An arginine sits near the end of a helix on this target, bacterial ribose-phosphate diphosphokinase, and the starting 91-residue minibinder surrounds it with a phenylalanine and acidic side chains. All structures and binding effects here are model predictions, so experiments might tell a different story.

Target: MPDSRGWGRATAAARGVPFSPVRVHVFPDRETLVRVSPPAAPHAVLVQQLHDPNSKLFPTLLAADALRRSGAQRVTLVAPYLPYMRQDAVFRPGECLSQKVFGRLLRLGFDRVLTLEAHLHRVPSLRAVVPGESLSAAPAISQWLGRHAPRACIAGPDGESARWVQAVARLSGLPDLVGEKERTGDRRVRVRFSAPLPARHVVLVDDIASSGATLAVAARSLYRLGAERVDAVVVHAIFARGAEELLRRAGVRRVVSCDTVPHPTNRIPCAPLVAAAL

Starting binder: GDDDEELDEEMAKNFKKNPRAQPLAAHLDPMLKLFDEEDDDDEEGKAHERRTRRVLDALRNSKDKKERREAGKQFRLWLEAFEEVWKKDRR

The two are predicted to dock like this:
């Protein structure tokens, strides 16, 4: 797809297969017409970053149809970021269940969906929503950290991600910092880290920064324990308004992200990881 | 222990055919290639890259049994971490 051409080229290069751009024409009423090159093989792979999904989903489905009409027998969607996964329940009477609707639309176009770090809470796996897999970005993050932060230790903002954080640390060859969630007599939840710190440079890792509040609390706690530098690495560069400023005020020196959603913080290419799973 | 040593040897001996090992190995190769194209001169970061490459080269090409077993040990540790997170529905 045109807005994901860089990701498409990188995935094709890592897989060692040809890349063909998708052409999109927009009419005055904002209808779209999609045209593809004939697929070189029975299995076609369509790459689309699905941030801002409402303007992109229908053209993505049109591209799947064009691939099938041109000879594809199986069509896989690579969606490095998959939206609507947090909208997984009816919370108030009259609300839709957006995850289920979005999943049905993807099943219409695609036999398989590959994504990175799908944000699943109330469903046990991505297969409850679409036929496909949610791959971990931990290997890409780990290799980047070993290469670019070789003197750091790795920490999560709370204890819920501890296994993922430990995996990132082990894959990078860096020490991890185990945090424990602490409930106090008030309603605040804090994350406490074990002293002493294994390194004075700490990298907080998480899948989405969102508001930045939990990462900011974690960063302040690490500085109180003697950290000299705290950075943050997130998978999906999706920031609520004010999140980056909140992190800066907490002393987070650098924010780095995977390239699943275009953002100035993108430094960790993930196409090789997805190409290995095709 | 002897059990750990057997697992390390099994990883090294069957590396190229091991369906558990190949997804991680397939990811590491493209990442190492991308790092080779960078102009960054951080020596500790370059040392990390060299260690990763050395493990993969030993598993693929070394004829030294001890070297292969040591590489197998390191790769098995990476593989255990990888498998905990790679696909959240690990069944």
């Amino acid at each position: 797809m045109p807005d994901s051409r860089g990701w498409g080229r990188a995935t094709a290069a890592a897989r060692g297969v040809p890349f063909s751009p998708v052409r999109v024409h927009v009419f005055p009423d904002r209808e779209t017409l999609v045209r593809v090159s004939p697929p070189a093989a029975p299995h076609a792979v369509l790459v689309q970053q699905l941030h801002d999904p409402n303007s992109k989903l229908f053209p993505t489905l049109l591209a799947a149809d064009a691939l099938r009409r041109s000879g594809a027998q199986r069509v896989t969607l690579v969606a490095p970021y998959l939206p609507y996964m947090r909208q997984d329940a009816v919370f108030r009477p009259g609300e839709c269940l957006s995850q289920k609707v979005f999943g049905r639309l993807l099943r219409l176009g695609f036999d398989r969906v590959l994504t990175l770090e799908a944000h699943l809470h109330r469903v046990p796996s991505l297969r409850a929503v679409v036929p496909g897999e949610s791959l971990s970005a931990a290997p890409a993050i780990s290799q980047w950290l070993g290469r670019h932060a070789p003197r750091a230790c790795i920490a999560g903002p709370d204890g819920e991600s501890a296994r993922w954080v430990q995996a990132v640390a082990r894959l990078s060859g860096l020490p991890d910092l185990v945090g424990e969630k602490e409930r106090t007599g008030d309603r605040r939840v804090r994350v406490r880290f074990s002293a002493p710190l294994p390194a004075r440079h700490v990298v907080l890792v998480d899948d989405i920064a969102s508001s930045g509040a939990t990462l900011a609390v974690a960063a302040r706690s690490l500085y109180r324990l003697g950290a000299e530098r705290v950075d943050a690495v997130v998978v999906h560069a999706i920031f609520a308004r004010g999140a980056e400023e909140l992190l800066r005020r907490a002393g987070v020196r650098r924010v780095v992200s995977c390239d699943t959603v275009p953002h100035p913080t993108n430094r960790i290419p993930c196409a090789p990881l997805v190409a290995a799973a095709l | 222990g002897d059990d750990d040593e057997e697992l390390d040897e099994e990883m090294a001996k069957n590396f190229k055919k091991n369906p558990r090992a190949q997804p991680l190995a397939a990811h590491l190769d493209p990442m190492l290639k991308l790092f080779d194209e960078e102009d960054d001169d951080d020596e500790e970061g370059k040392a990390h890259e060299r260690r990763t490459r050395r493990v993969l080269d030993a598993l693929r090409n070394s004829k030294d049994k001890k070297e292969r077993r040591e590489a197998g040990k390191q790769f098995r540790l990476w593989l255990e971490a990888f498998e905990e997170v790679w696909k959240k529905d690990r069944r």

The first design carries G45D. Binder G45, in helix 3, just grazes that arginine, R147, along with target G146 and P150. In this variant, the binder's predicted hold on the target is far weaker. No reliable bound arrangement emerges, possibly because there is little room for a side chain here.

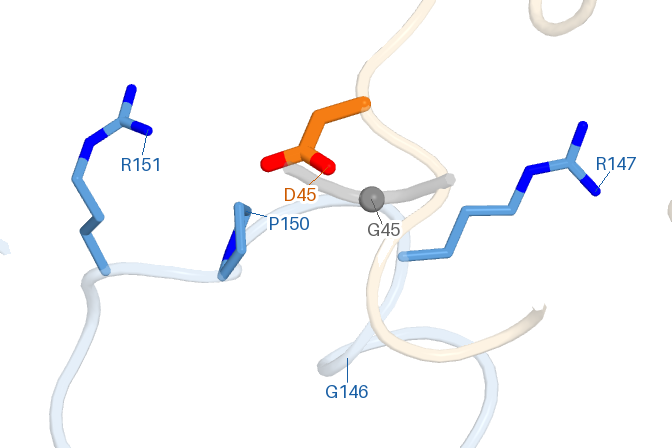
G45D beside target G146, R147, P150 and R151, with the old residue in gray, the new one in orange and the target's in blue. The close-ups each come from a single predicted structure, whose polar contacts are dashed; a bond that most other predictions lack is treated as absent in the text.

E84T replaces a glutamate in binder helix 4 that forms a salt bridge with target R170. What it does, basically, is leave predicted binding about where it was. The bridge gives way to a backbone hydrogen bond with target R163, so either that compensates or the bridge matters little. E84 stays.

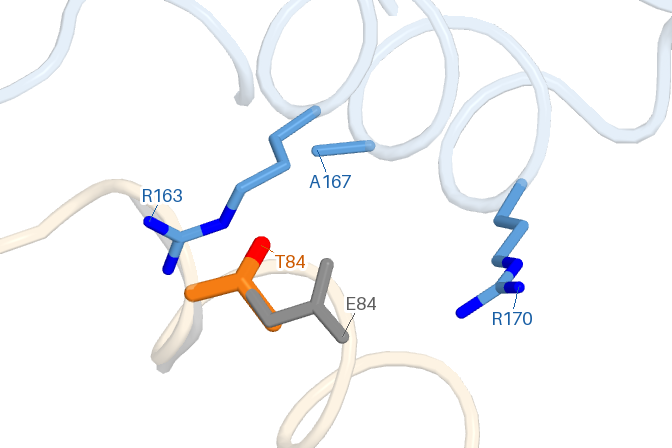
E84T with target R163, A167 and R170.

E84A cuts the same R170 partner down to a methyl group. Relative to the starting binder, it hardly alters the modelled association. Alanine only brushes target R163, which suggests that the bridge is dispensable, as surface salt bridges often are. This mutation isn't kept either.

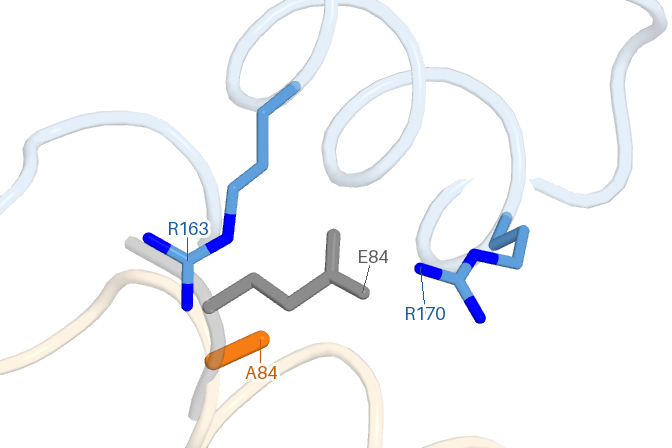
E84A with target R163 and R170.

Next door, V85Q changes a valine nestled against target S136, W164 and A167. The predicted hold is weaker. The binder can't be placed with confidence, but a longer, polar side chain plausibly suits this largely nonpolar patch less well.

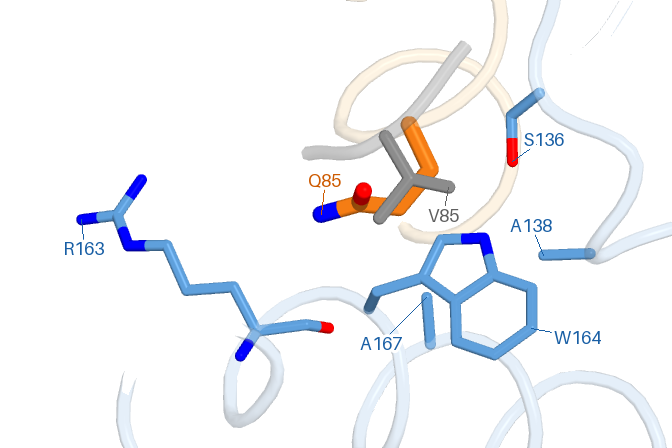
V85Q among target S136, A138, R163, W164 and A167.

H48F swaps a helix 3 histidine lying against target G146 and S172. It boosts predicted binding, making this the best design so far. Phenylalanine keeps those neighbours and also reaches target Q143 and R147, so its ring probably covers the helix surface better. F48 is carried forward.

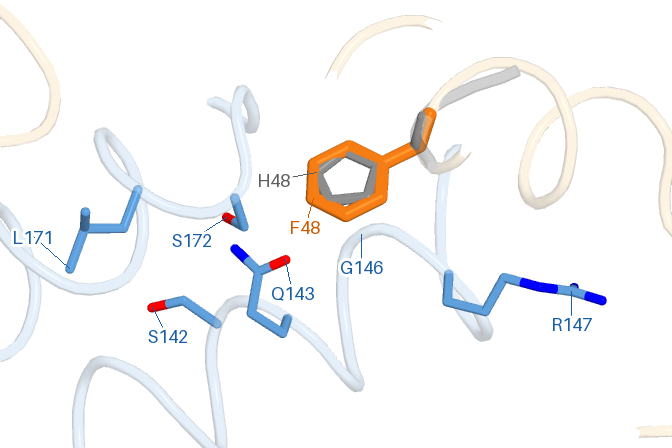
H48F with target Q143, G146, R147 and S172.

On that background, K46N replaces a helix 3 lysine in only glancing contact with target R147. Relative to the best design so far, it greatly weakens the computed association. No trustworthy complex comes out, and the lysine's slight contact doesn't explain so large a loss.

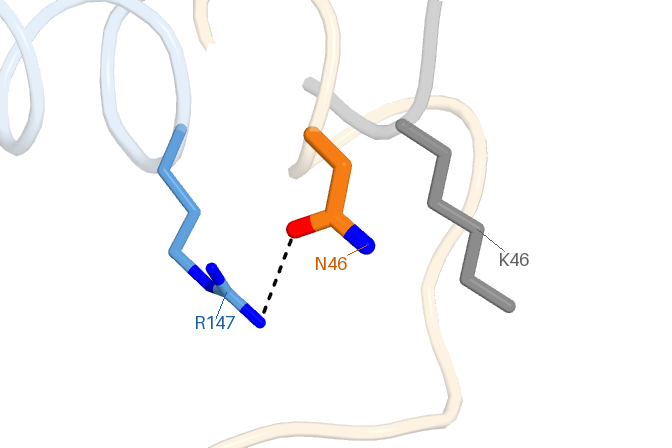
K46N near target R147.

F35R puts arginine in helix 2, where phenylalanine rests on target Q143 and R147. In this variant, the modelled grip is far weaker. The new arginine scarcely meets R147, and binder E38 loses its hydrogen bond to target H148. Giving up the ring and putting a positive charge near R147 may both cost something.

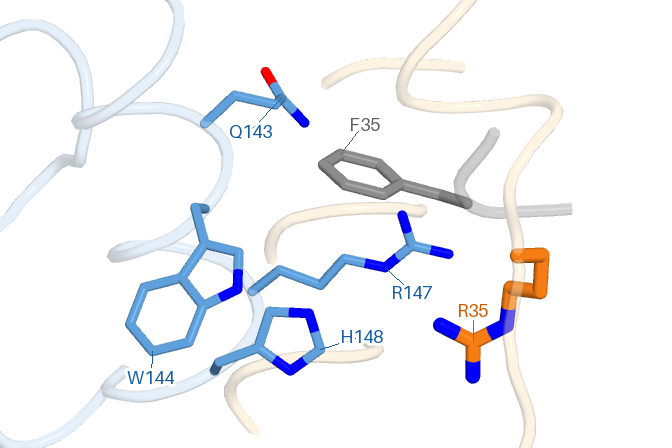
F35R with target Q143, W144, R147 and H148.

E38N shortens and neutralizes the binder loop residue that hydrogen-bonds to target H148. The predicted effect is to reduce binding. Asparagine finds no lasting partner on the target, probably for lack of reach, and binder F48 loses touch with target R147.

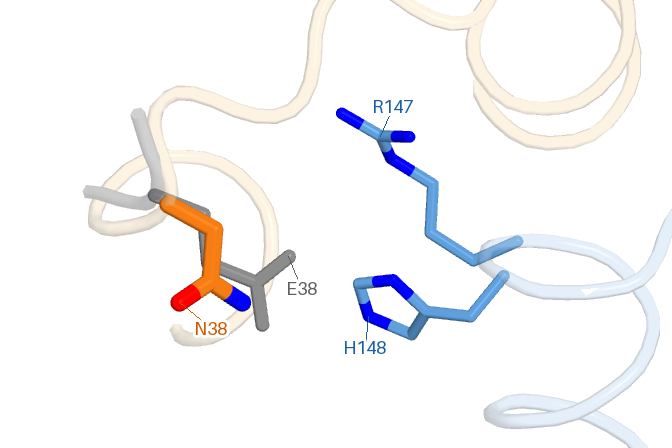
E38N beside target R147 and H148.

P30S changes a helix 2 proline that leans on target P272. Compared with the best design so far, it greatly strengthens the predicted association, and S30 is kept alongside F48. Serine still meets P272, and now binder M31 does too. Binder H27 gains a hydrogen bond to the backbone of target P139, and binder D40 settles against target H148. Proline strains helices and lacks a backbone NH, so removing it may let helix 2 seat better.

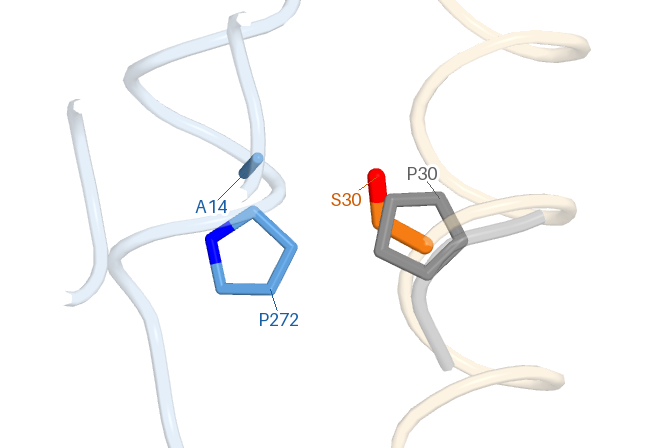
P30S with target A14 and P272.

F35I trades the ring lying on target Q143 and R147 for a branched hydrophobic side chain. The predicted hold is far weaker. Isoleucine touches both residues and target H148 too, but binder E38 loses its hydrogen bond to H148, and binder D40 loses its backbone hydrogen bond and packing with R147. Together with F35R, this suggests that the ring's shape helps keep the acidic loop in position.

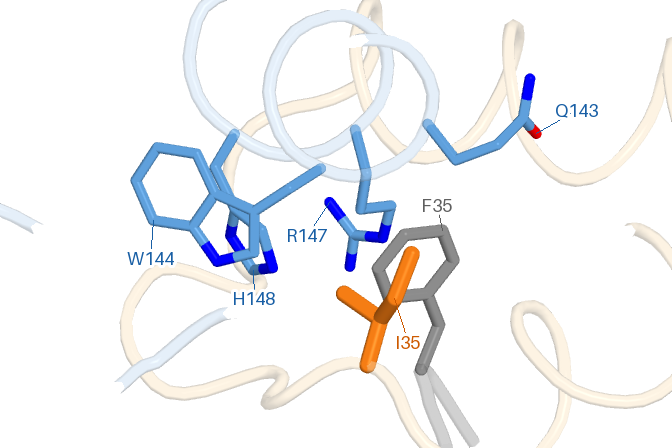
F35I with target Q143, W144, R147 and H148, the old binder laid onto the new pose.

W86F shrinks a tryptophan in the loop after helix 4, which contacts target L135, L273 and A277 and makes a backbone-to-backbone hydrogen bond with target S136. What it does is reduce predicted binding. Those contacts all survive, though the smaller ring presumably buries less surface. Salt bridges from binder K87 to target E133 and binder R91 to target D207 also disappear.

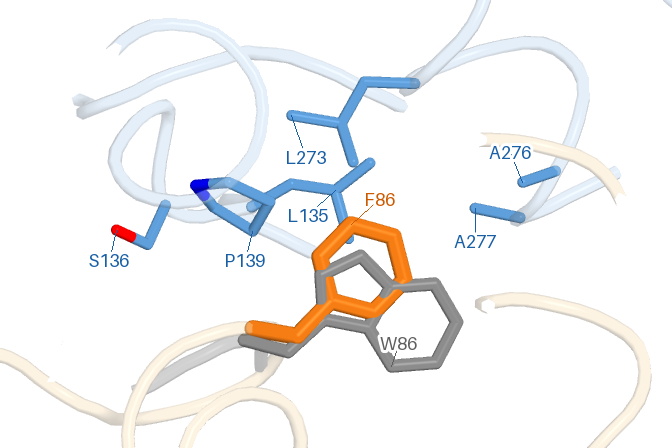
W86F with target L135, S136, L273 and A277.

E49I replaces a helix 3 glutamate that lies against target R147 and pairs with its charge. Relative to the best design so far, the modelled association weakens. Isoleucine keeps the contact but cannot form the salt bridge, and binder D40 lets go of target H148. The negative charge seems useful here.

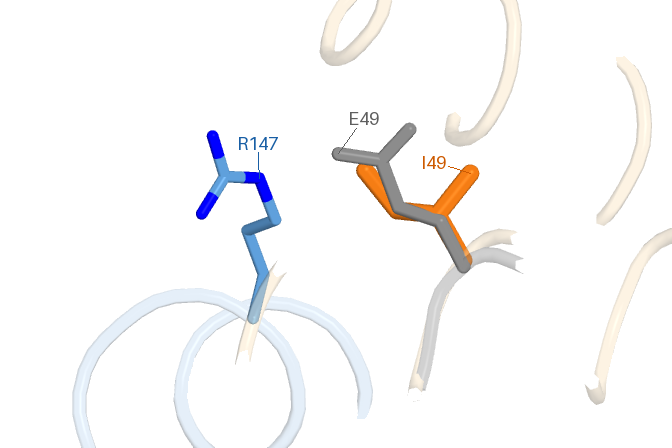
E49I beside target R147.

H27V removes the helix 2 histidine that touches target P139, A140 and L273 and hydrogen-bonds to the P139 backbone. In this variant, the predicted hold is stronger, so V27 joins S30 and F48. Valine itself contacts only L273, but binder M31 now reaches A140 and binder W86 reaches P139. A compact nonpolar residue may let its neighbours close in, outweighing the lost hydrogen bond.

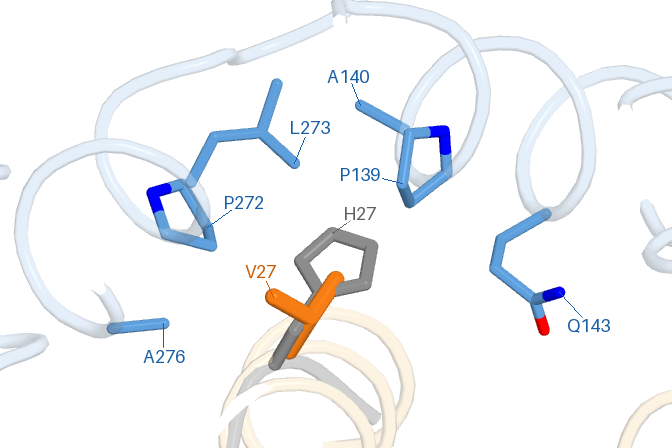
H27V with target P139, A140, Q143 and L273.

L77Q changes a helix 4 leucine that has no consistent contact with the target. It basically leaves computed binding as it was. Glutamine doesn't engage the target either, which likely explains the indifference, and L77 stays.

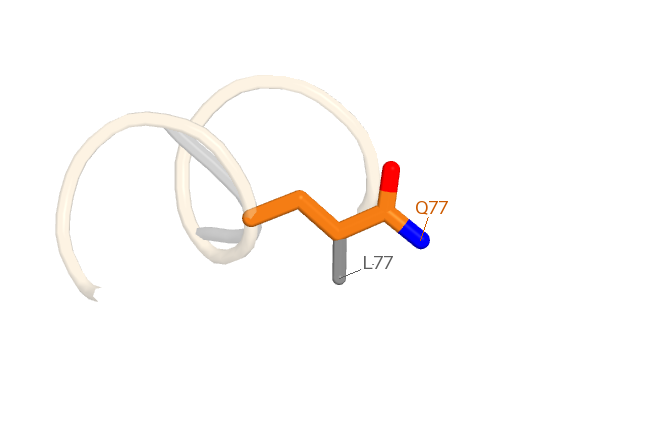
L77Q, with no target residue close enough to be drawn.

A26L enlarges a helix 2 alanine that skims target A276. Against the best design so far, the predicted association is about the same. Leucine does settle onto target A275 and A276, but extra contact at the rim apparently adds little. A26 stays.

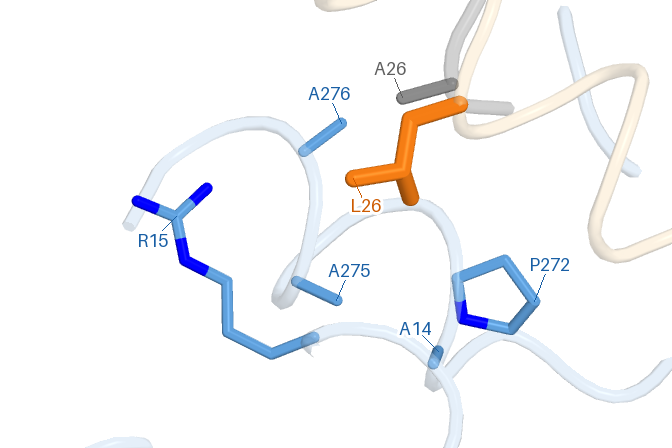
A26L with target P272, A275 and A276.

W86Y replaces the tryptophan that now sits against target L135, P139 and L273, with its backbone still bonded to target S136. The binder's predicted hold is weaker. Tyrosine adds hydrogen bonds to the backbone of target L273 and A277 but loses P139. As with W86F, a smaller ring seems a poorer match for this broad nonpolar patch.

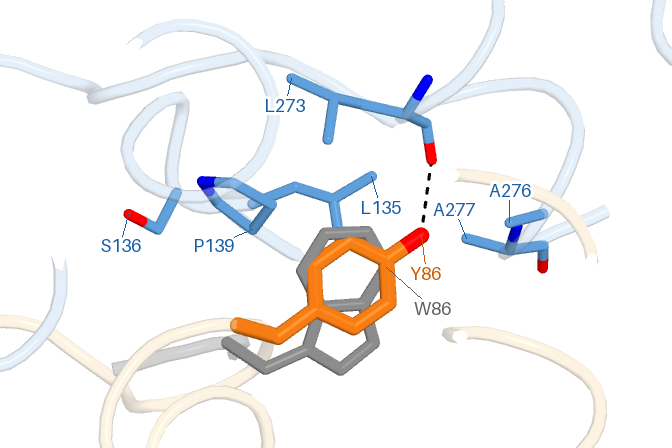
W86Y with target L135, S136, P139, L273 and A277.

The best design overall combines H27V, P30S and H48F. It is predicted to bind far better than the start, and its interface is modelled with confidence.

Final binder: GDDDEELDEEMAKNFKKNPRAQPLAAVLDSMLKLFDEEDDDDEEGKAFERRTRRVLDALRNSKDKKERREAGKQFRLWLEAFEEVWKKDRR

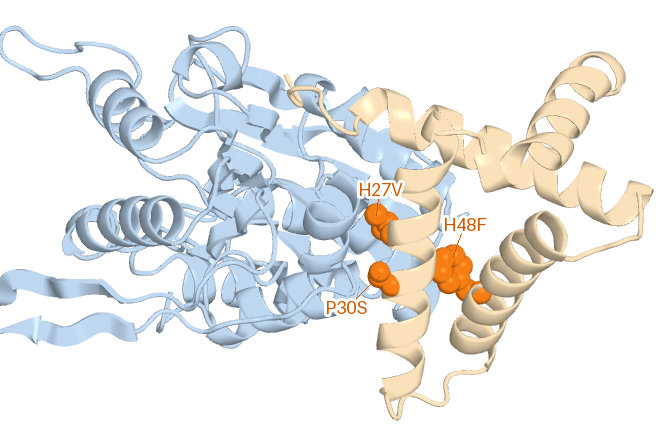
The whole final complex, with the target in pale blue, the binder in pale orange and the side chains that differ from the start as orange spheres.

So what does this target want? Around its Q143 to R151 stretch, the predictions favor phenylalanines at binder positions 35 and 48, backed by acidic residues: E49 for target R147 and E38 for target H148. Binder D40, D42 and E44 add to that polar network, though they are untested. Along the target's more nonpolar surface, the predictions favor valine at 85 against W164 and A167, tryptophan at 86 against L135, P139 and L273, and a compact valine at 27 against L273. Serine is preferred to proline at 30, opposite target P272.

They argue against replacing G45 with aspartate, putting a long polar residue at 85, shrinking W86, losing the ring at 35, or swapping the acids at 38 and 49 for neutral residues. Keep K46 too, although the reason is unclear. Binder positions 26, 77 and 84 tolerate the mutations tried, with no clear predicted gain.